# Design review: a nanobody against a MoaD/ThiS family protein

The target is a MoaD/ThiS family protein from a Nitrososphaeria archaeon.

Target sequence: MVKVTVKAFATIREAIGEFGKISLEFPEQVTVKNLIEVLSKNFGEKFNSEVLDDNGLPKKTIKIFVNGRDIEFLDGLSTNLKDGDEVSLIPPIAGG

Starting nanobody, numbered sequentially along the chain: QVQLQESGGGSVQAGGSLKLSCAASGRLDDDYNMGWFRQAPGQDREFVATISWYGIRAYADSVKGRFTISRDNAKNTGYLQMNSLKPEDTAVYYCAAILDLDRERSRYEYYWGQGTQVTVSS

Here is the predicted structure of the unmutated complex.
């Protein structure tokens, strides 16, 4: 069992609701890509339009952190998640 | 298409428990997710919990540790065990089935039940 907390910010927070905080439980090992796919299916177009490009991949402008480290410095979308990990989804900064 | 029938709603005092059920029927040949969303008067429908065909569970932070989602794939039935209920949990609870339209492009189709009322009094 792998338990992961997702924190979403700004417009992604609005798509998820609940102050942008979601808890996930995976029965087996999971990657960041798997986590994004779960969120996409659960929250639909509002999430997808903020986070995904037309090919279903995360937009390059979206920052994804695992325990405060940008996945660019880990294994990208193939980064394995461990029990207790916190994943942050941060859109580009835009004024209101 | 897909039909969903919720049951198990009702009224309880704060601290009480309820168990919701959702029976799905129709065209359910694909792997599908089941979930619960809720809507209080004057508010948008909000996510509560989902469970994938393979047992991946997701919970809103407000219900984590109090609610447990489960499913019986052989019966096409999902369950939501709601413990330690609070007045802010009062809402109409909707069961959802989430099917793939185009997984490669992250396009999904949602089917909704008619909803079941949950009322938690203090």
């Amino acid at each position: 069992m792998v338990k992961v907390t997702v924190k979403a910010f700004a417009t992604i927070r609005e798509a998820i609701g609940e102050f942008g905080k979601i808890s996930l439980e995976f029965p087996e090992q999971v990657t960041v890509k798997n986590l994004i796919e779960v969120l996409s299916k659960n929250f639909g177009e509002k999430f997808n339009s903020e986070v995904l490009d037309d090919n279903g991949l995360p937009k390059k402008t979206i920052k994804i952190f695992v325990n405060g480290r940008d996945i660019e410095f880990l294994d990208g979308l193939s980064t394995n998640l461990k029990d207790g990990d916190e994943v942050s989804l941060i859109p580009p900064i835009a004024g209101g | 298409q897909v039909q969903l029938q919720e049951s198990g709603g009702g009224s309880v005092q704060a601290g009480g428990s309820l168990k919701l059920s959702c029976a799905a029927s129709g065209r359910l040949d694909d792997d599908y997710n089941m979930g619960w969303f809720r809507q209080a008067p004057g508010q948008d429908r909000e996510f509560v919990a989902t469970i994938s065909w393979y047992g991946i569970r997701a919970y809103a932070d407000s219900v984590k540790g109090r609610f447990t989602i489960s499913r019986d794939n052989a019966k096409n039935t999902g369950y939501l065990q709601m413990n330690s209920l609070k007045p802010e949990d009062t809402a109409v609870y909707y069961c959802a089935a989430i099917l793939d339209l185009d997984r490669e492009r992250s396009r999904y189709e949602y089917y909704w039940g008619q909803g079941t009322q949950v009322t938690v009094s203090s």

Every structure and every verdict on binding here comes from computation, and none from measurement.

## The CDR side chains and the target's strand

The first mutant puts I56N and Y108L into the starting nanobody, the initial template, and ranks far lower. In the template, Ile56 of CDR2 rests against the target's Phe26 and Val38, while Tyr108 of CDR3 covers the target's Ser40 and Lys41. The mutant cannot be placed reliably on the target. A polar amide in a hydrophobic patch and the loss of an aromatic ring are both plausible causes.

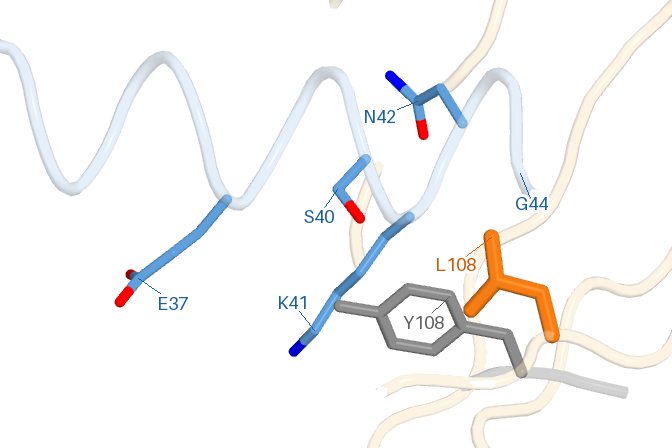
Y108L beside target Ser40 and Lys41, with the old side chain in gray, the new one in orange and target residues in blue. Here and below, any dashes link polar atoms that lie close in one sampled model; a bond that most other predictions lack is treated as absent in the text.

Y32M with Y110E is predicted to diminish binding sharply. The binder's Tyr32 only grazes target Lys41, whereas its Tyr110 hydrogen-bonds to the target backbone at Lys41, Asn42 and Gly44. No dependable complex emerges. Glutamate lacks tyrosine's reach and donor hydroxyl, making it the likelier culprit, though the pair does not isolate it.

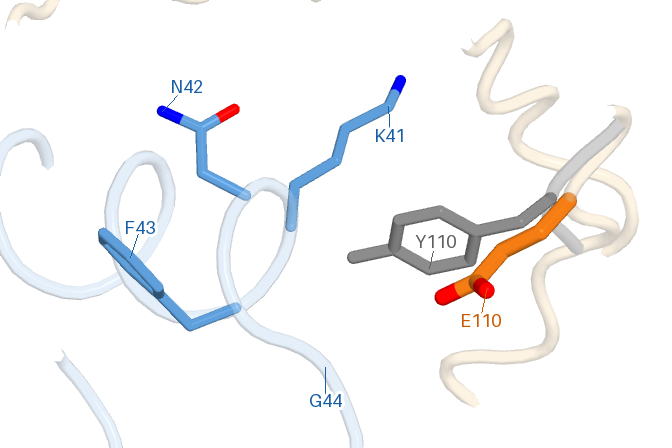
Y110E, overlaid on the template's pose, with target Lys41 through Gly44.

Combining Y54L and I98E also ranks far below the template. Binder Tyr54 is at the fringe, near target Pro27, and binder Ile98 lies against target Lys41. Glutamate might seem a natural partner for lysine, yet the mutant's placement is uncertain, perhaps because this spot needs nonpolar contact with the lysine's hydrocarbon stem.

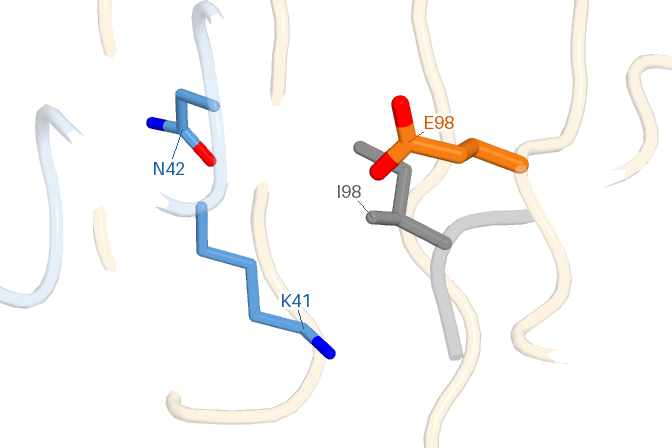
I98E next to target Lys41 and Asn42.

A large predicted loss of binding follows Y54A with R57G. Position 54 has little contact to lose, but the backbone of binder Arg57 hydrogen-bonds to that of Glu25 in a target strand. Glycine could make the same bond, so the lack of a trustworthy pose may reflect added flexibility in CDR2.

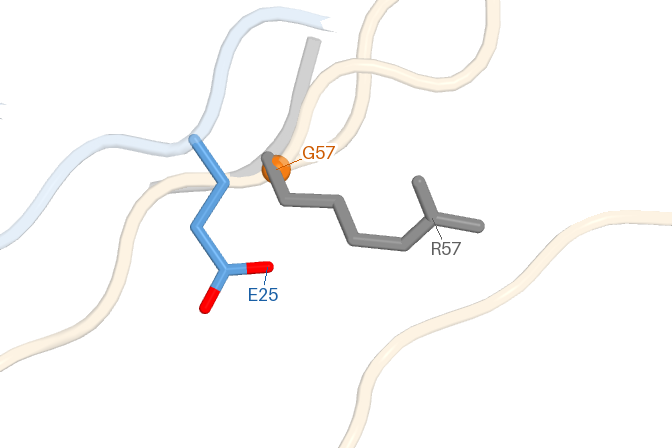
R57G, overlaid on the template's pose, opposite target Glu25.

The mutant carrying R57P and I98F ranks far lower too, and its position on the target is unresolved. Proline has no amide hydrogen and restricts the backbone, which could spoil the pairing with target Glu25. Phenylalanine meanwhile adds bulk where isoleucine meets target Lys41.

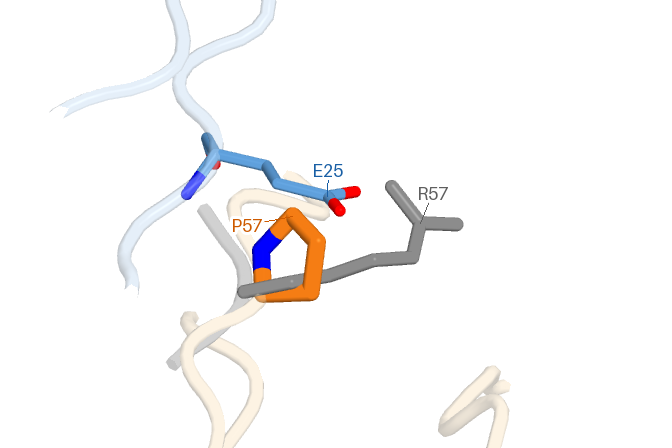
R57P, overlaid on the template's pose, with target Glu25.

N33H together with R57G is expected to diminish binding greatly. The template's Asn33, in CDR1, leans on target Lys41, where a histidine ring may fit poorly. With no reliable complex to inspect, that cannot be separated from the effect of glycine opposite target Glu25.

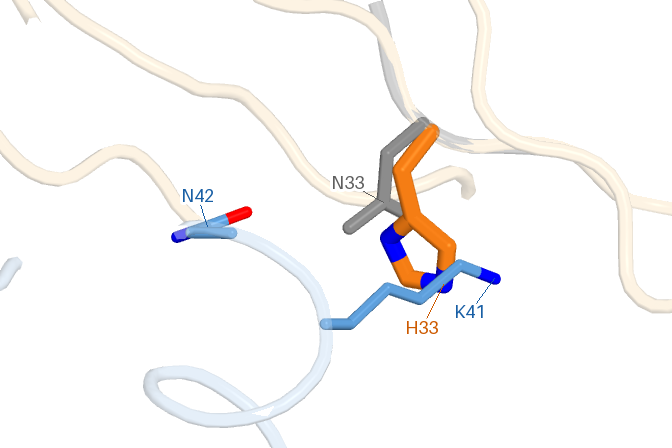
N33H, overlaid on the template's pose, near target Lys41 and Asn42.

I56V alone is predicted to boost binding, and this mutant becomes the template. Valine meets the same target residues as isoleucine, Phe26 and Val38, so the contacts do not explain the gain. It remains hydrophobic and beta-branched, and may simply fit more comfortably with one carbon fewer.

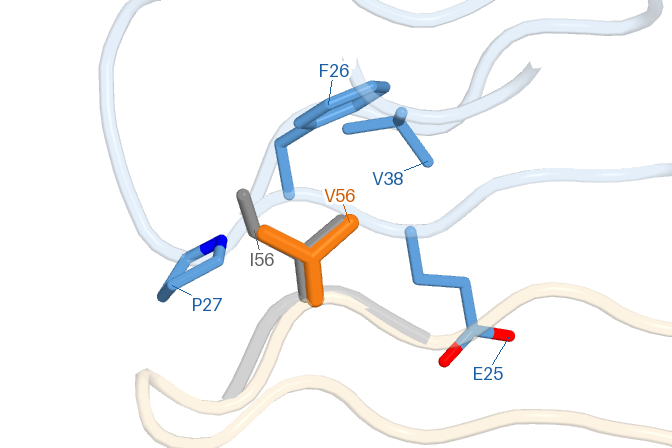
I56V facing target Phe26 and Val38.

## Around the target's helix

T50Q ranks far lower than the new template. Binder Thr50 sits against target Asn42 and hydrogen-bonds to it, whereas the glutamine mutant finds no convincing placement. Since glutamine can also form hydrogen bonds, its extra length is the probable difficulty.

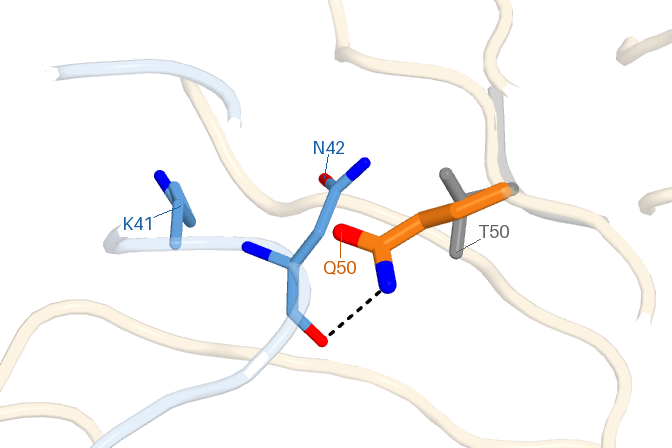
T50Q beside target Lys41 and Asn42.

S106M leaves the ranking essentially unchanged and is not kept. Methionine preserves this CDR3 position's backbone hydrogen bond to target Asn48 and adds contact with target Glu37, Ser40 and Leu52. Binder Tyr110 also gains a bond to the backbone of target Asn42. Extra contacts do not necessarily improve a prediction.

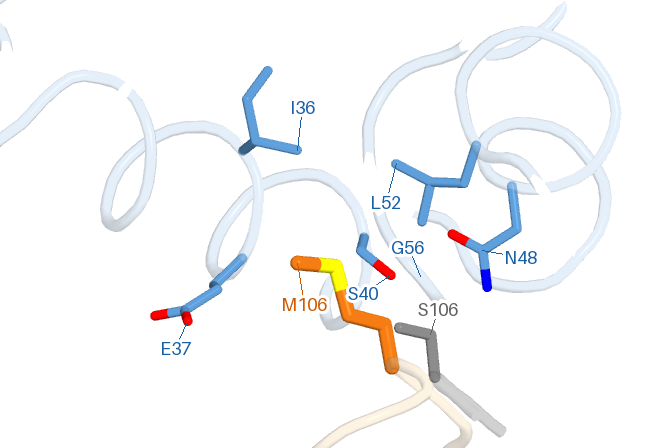
S106M among target Glu37, Ser40, Asn48 and Leu52.

With Y110F, predicted binding falls steeply. The template's Tyr110 touches target Gly44 and hydrogen-bonds to the target backbone there and at Lys41. Phenylalanine keeps the ring and removes only the hydroxyl, yet the complex is no longer modelled with confidence. This strongly suggests that the hydroxyl anchors CDR3 at the end of the helix.

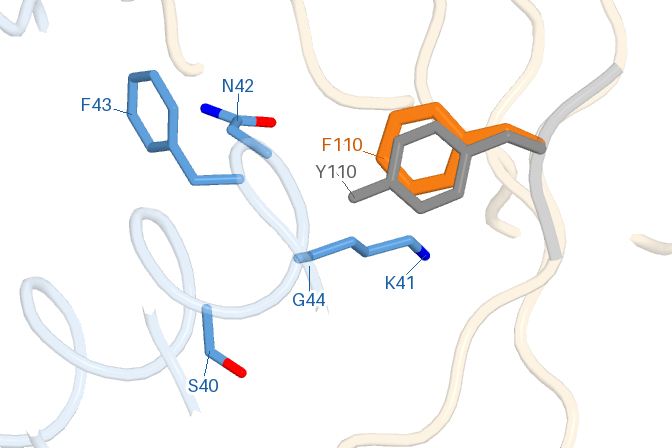
Y110F alongside target Ser40 through Gly44.

N33S paired with V56A ranks much lower. Binder Ser33 still contacts target Lys41 but lacks the hydrogen bond that Asn33 makes to target Asn42 in this template. Binder Ala56 keeps target Phe26 and no longer reaches target Val38. Alanine may be too small to fill the patch, although either loss could contribute.

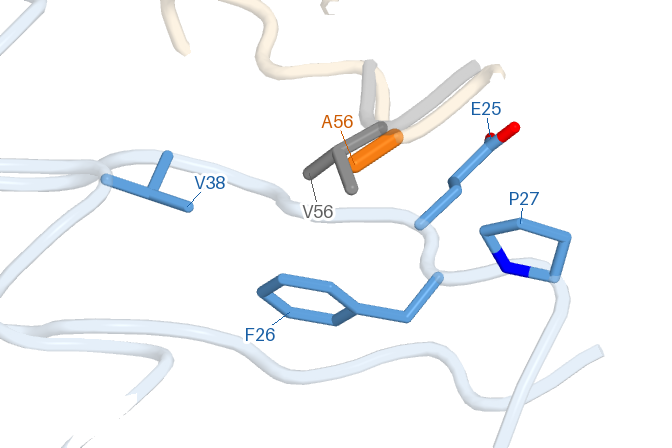
V56A facing target Phe26 and Val38.

D100T with S106M is predicted to boost binding, and both mutations enter the template. The salt bridge from binder Asp100 to target Lys41 gives way to a hydrogen bond from Thr100, while binder Asp31 forms a new salt bridge with that lysine. Binder Met106 lies against target Glu37 and Leu52 and retains the backbone bond to target Asn48. Because S106M alone is neutral, the gain appears to need D100T, either by itself or in concert with the methionine.

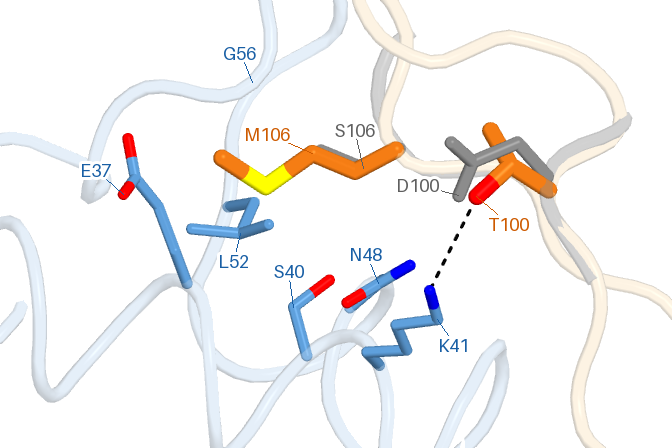
S106M and D100T with target Glu37, Lys41, Asn48 and Leu52.

## CDR2 and the contacts surrounding target Lys41

V56I, which restores the starting residue, ranks lower than the template. Both side chains again contact target Phe26 and Val38. The preference for valine thus holds in a second background, though the contacts still offer no reason for it.

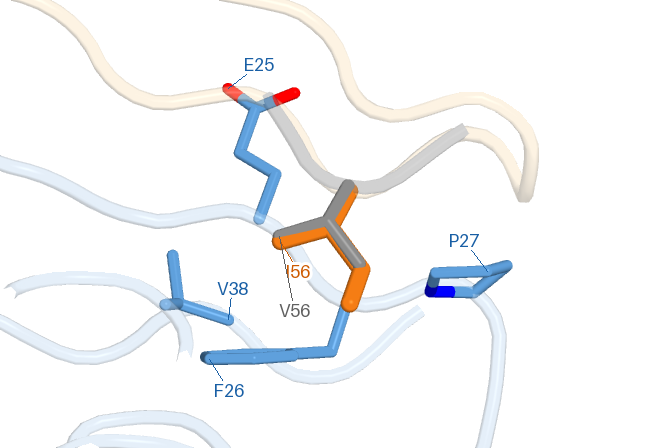
V56I next to target Phe26 and Val38.

Together, N33P and Y110N are predicted to diminish binding severely, leaving no credible pose. The template's Asn33 touches target Lys41 and bonds to target Asn42, and its Tyr110 bonds to the target backbone from Lys41 through Gly44. Proline may distort CDR1, and asparagine is probably too short to stand in for tyrosine.

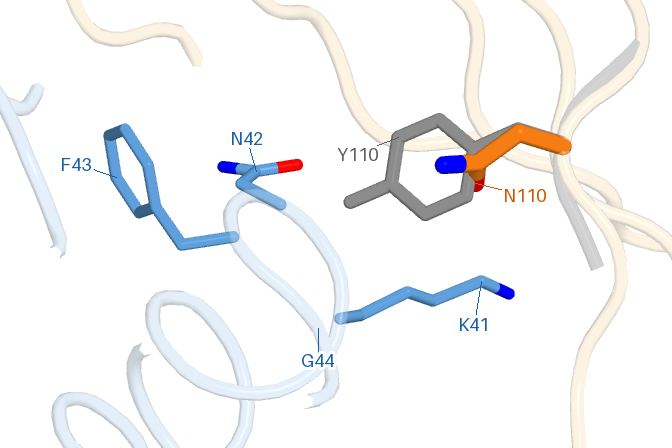
Y110N, overlaid on the template's pose, with target Lys41 through Gly44.

The mutant with N33T and Y54R ranks higher and takes over as the template. Binder Thr33 stays against target Lys41 without the hydrogen bond to target Asn42, and binder Arg54, like the tyrosine before it, only brushes target Pro27. Binder Ala58 also loses its contact with target Leu24. These changes do not account for the gain, and neither mutation can be credited alone. They do suggest that the hydrogen bond from position 33 is dispensable.

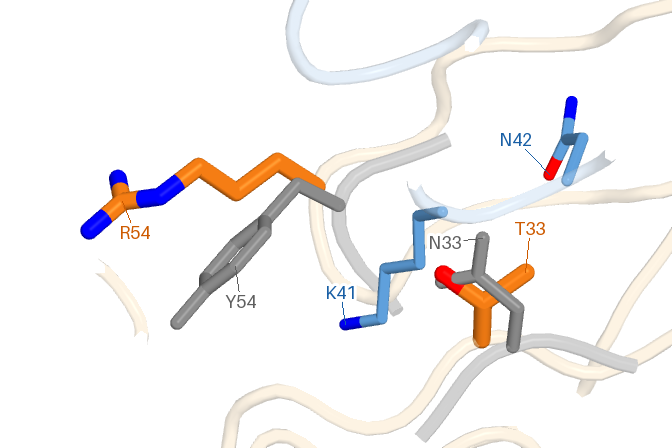
N33T and Y54R, shown with target Lys41 and Asn42.

R57I plus Y108S ranks far lower. Binder Ile57 maintains the backbone bond to target Glu25, but binder Ser108 hardly reaches target Lys41, where tyrosine covers both it and Ser40. The salt bridge from binder Asp31 to that lysine disappears, although binder Ser62 gains a backbone hydrogen bond to target Glu18. Losing the ring is the more visible explanation, but it is not tested separately.

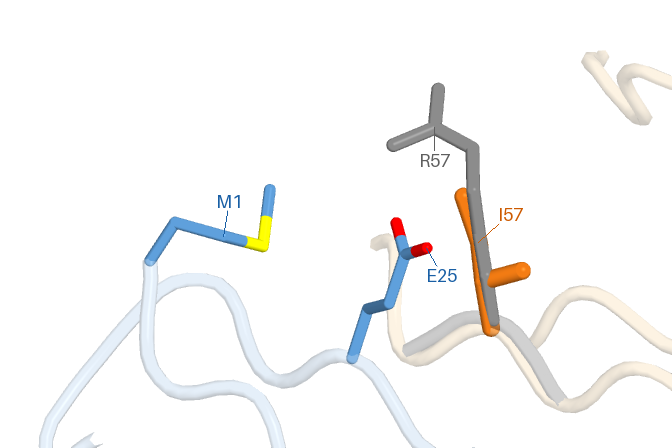
R57I near target Met1 and Glu25.

Predicted binding drops a long way with Y59L and I98F. Binder Leu59 keeps the backbone pairing with target Ser23. Binder Phe98 contacts target Asn42 as well as Lys41, and the salt bridge from binder Asp31 is again lost. The larger ring may disturb the arrangement around the lysine, though a cost from Y59L cannot be excluded.

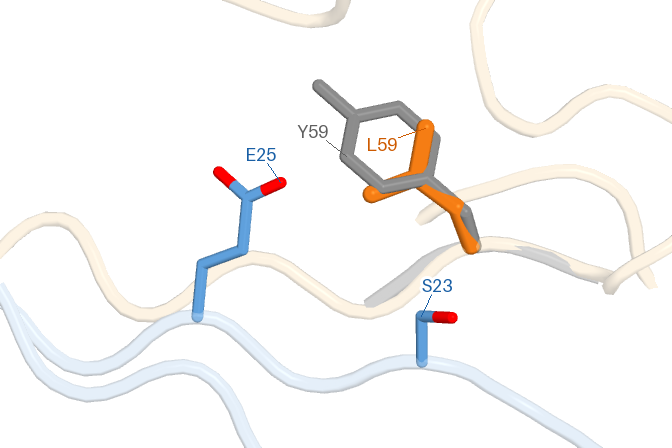
Y59L opposite target Ser23 and Glu25.

Y110I ranks far below the template and yields no dependable placement. Isoleucine's side chain cannot replace tyrosine's hydrogen bonds to the backbone of target Lys41 and Asn42. As with the other replacements here, the likely problem is the absence of a donor on a long, rigid support.

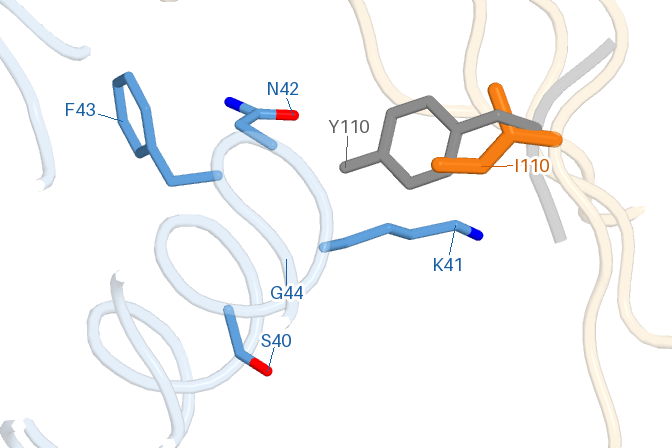
Y110I, overlaid on the template's pose, with target Ser40 through Gly44.

## The interface as a whole

The best design carries N33T, Y54R, I56V, D100T and S106M. It ranks far higher than the starting nanobody, and its interface is predicted with confidence.

Final sequence: QVQLQESGGGSVQAGGSLKLSCAASGRLDDDYTMGWFRQAPGQDREFVATISWRGVRAYADSVKGRFTISRDNAKNTGYLQMNSLKPEDTAVYYCAAILTLDRERMRYEYYWGQGTQVTVSS

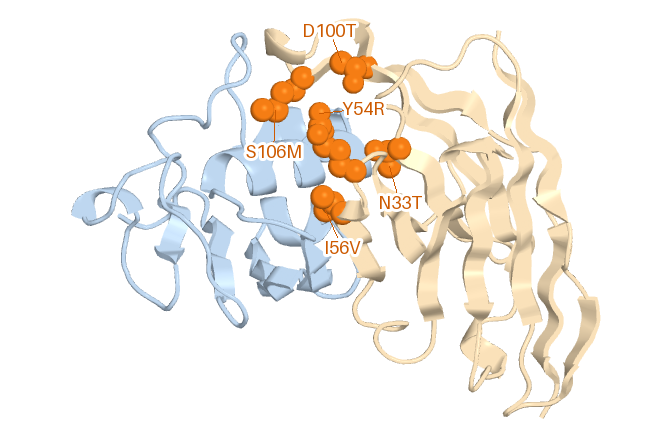
The final complex, with the target in pale blue, the binder in pale orange and side chains that differ from the start as orange spheres.

The predictions favor a binder that surrounds the target's Lys41 and Asn42. The clearest requirements are binder Tyr110, whose hydroxyl appears to hold the target backbone, and a compact hydrogen-bonding residue at binder position 50, where threonine far outranks glutamine. The binder's Thr33, Ile98 and Tyr108 enclose the lysine while its Asp31 supplies the countercharge, although none of these is tested alone. Binder Met106 extends the contact to target Leu52, but improves the ranking only alongside Thr100.

Along the target's strand, the predictions favor keeping the backbones of binder residues 57 and 59 paired with target Glu25 and Ser23. Binder position 56 suits a small branched hydrophobic residue against target Phe26 and Val38, with valine ahead of isoleucine.

The main things to avoid are replacing binder Tyr110 and lengthening binder Thr50. On the weaker evidence of paired mutations, the predictions also disfavor glycine or proline at binder position 57, alanine or asparagine at 56, histidine or proline at 33, glutamate or phenylalanine at 98, and loss of the aromatic ring at 108.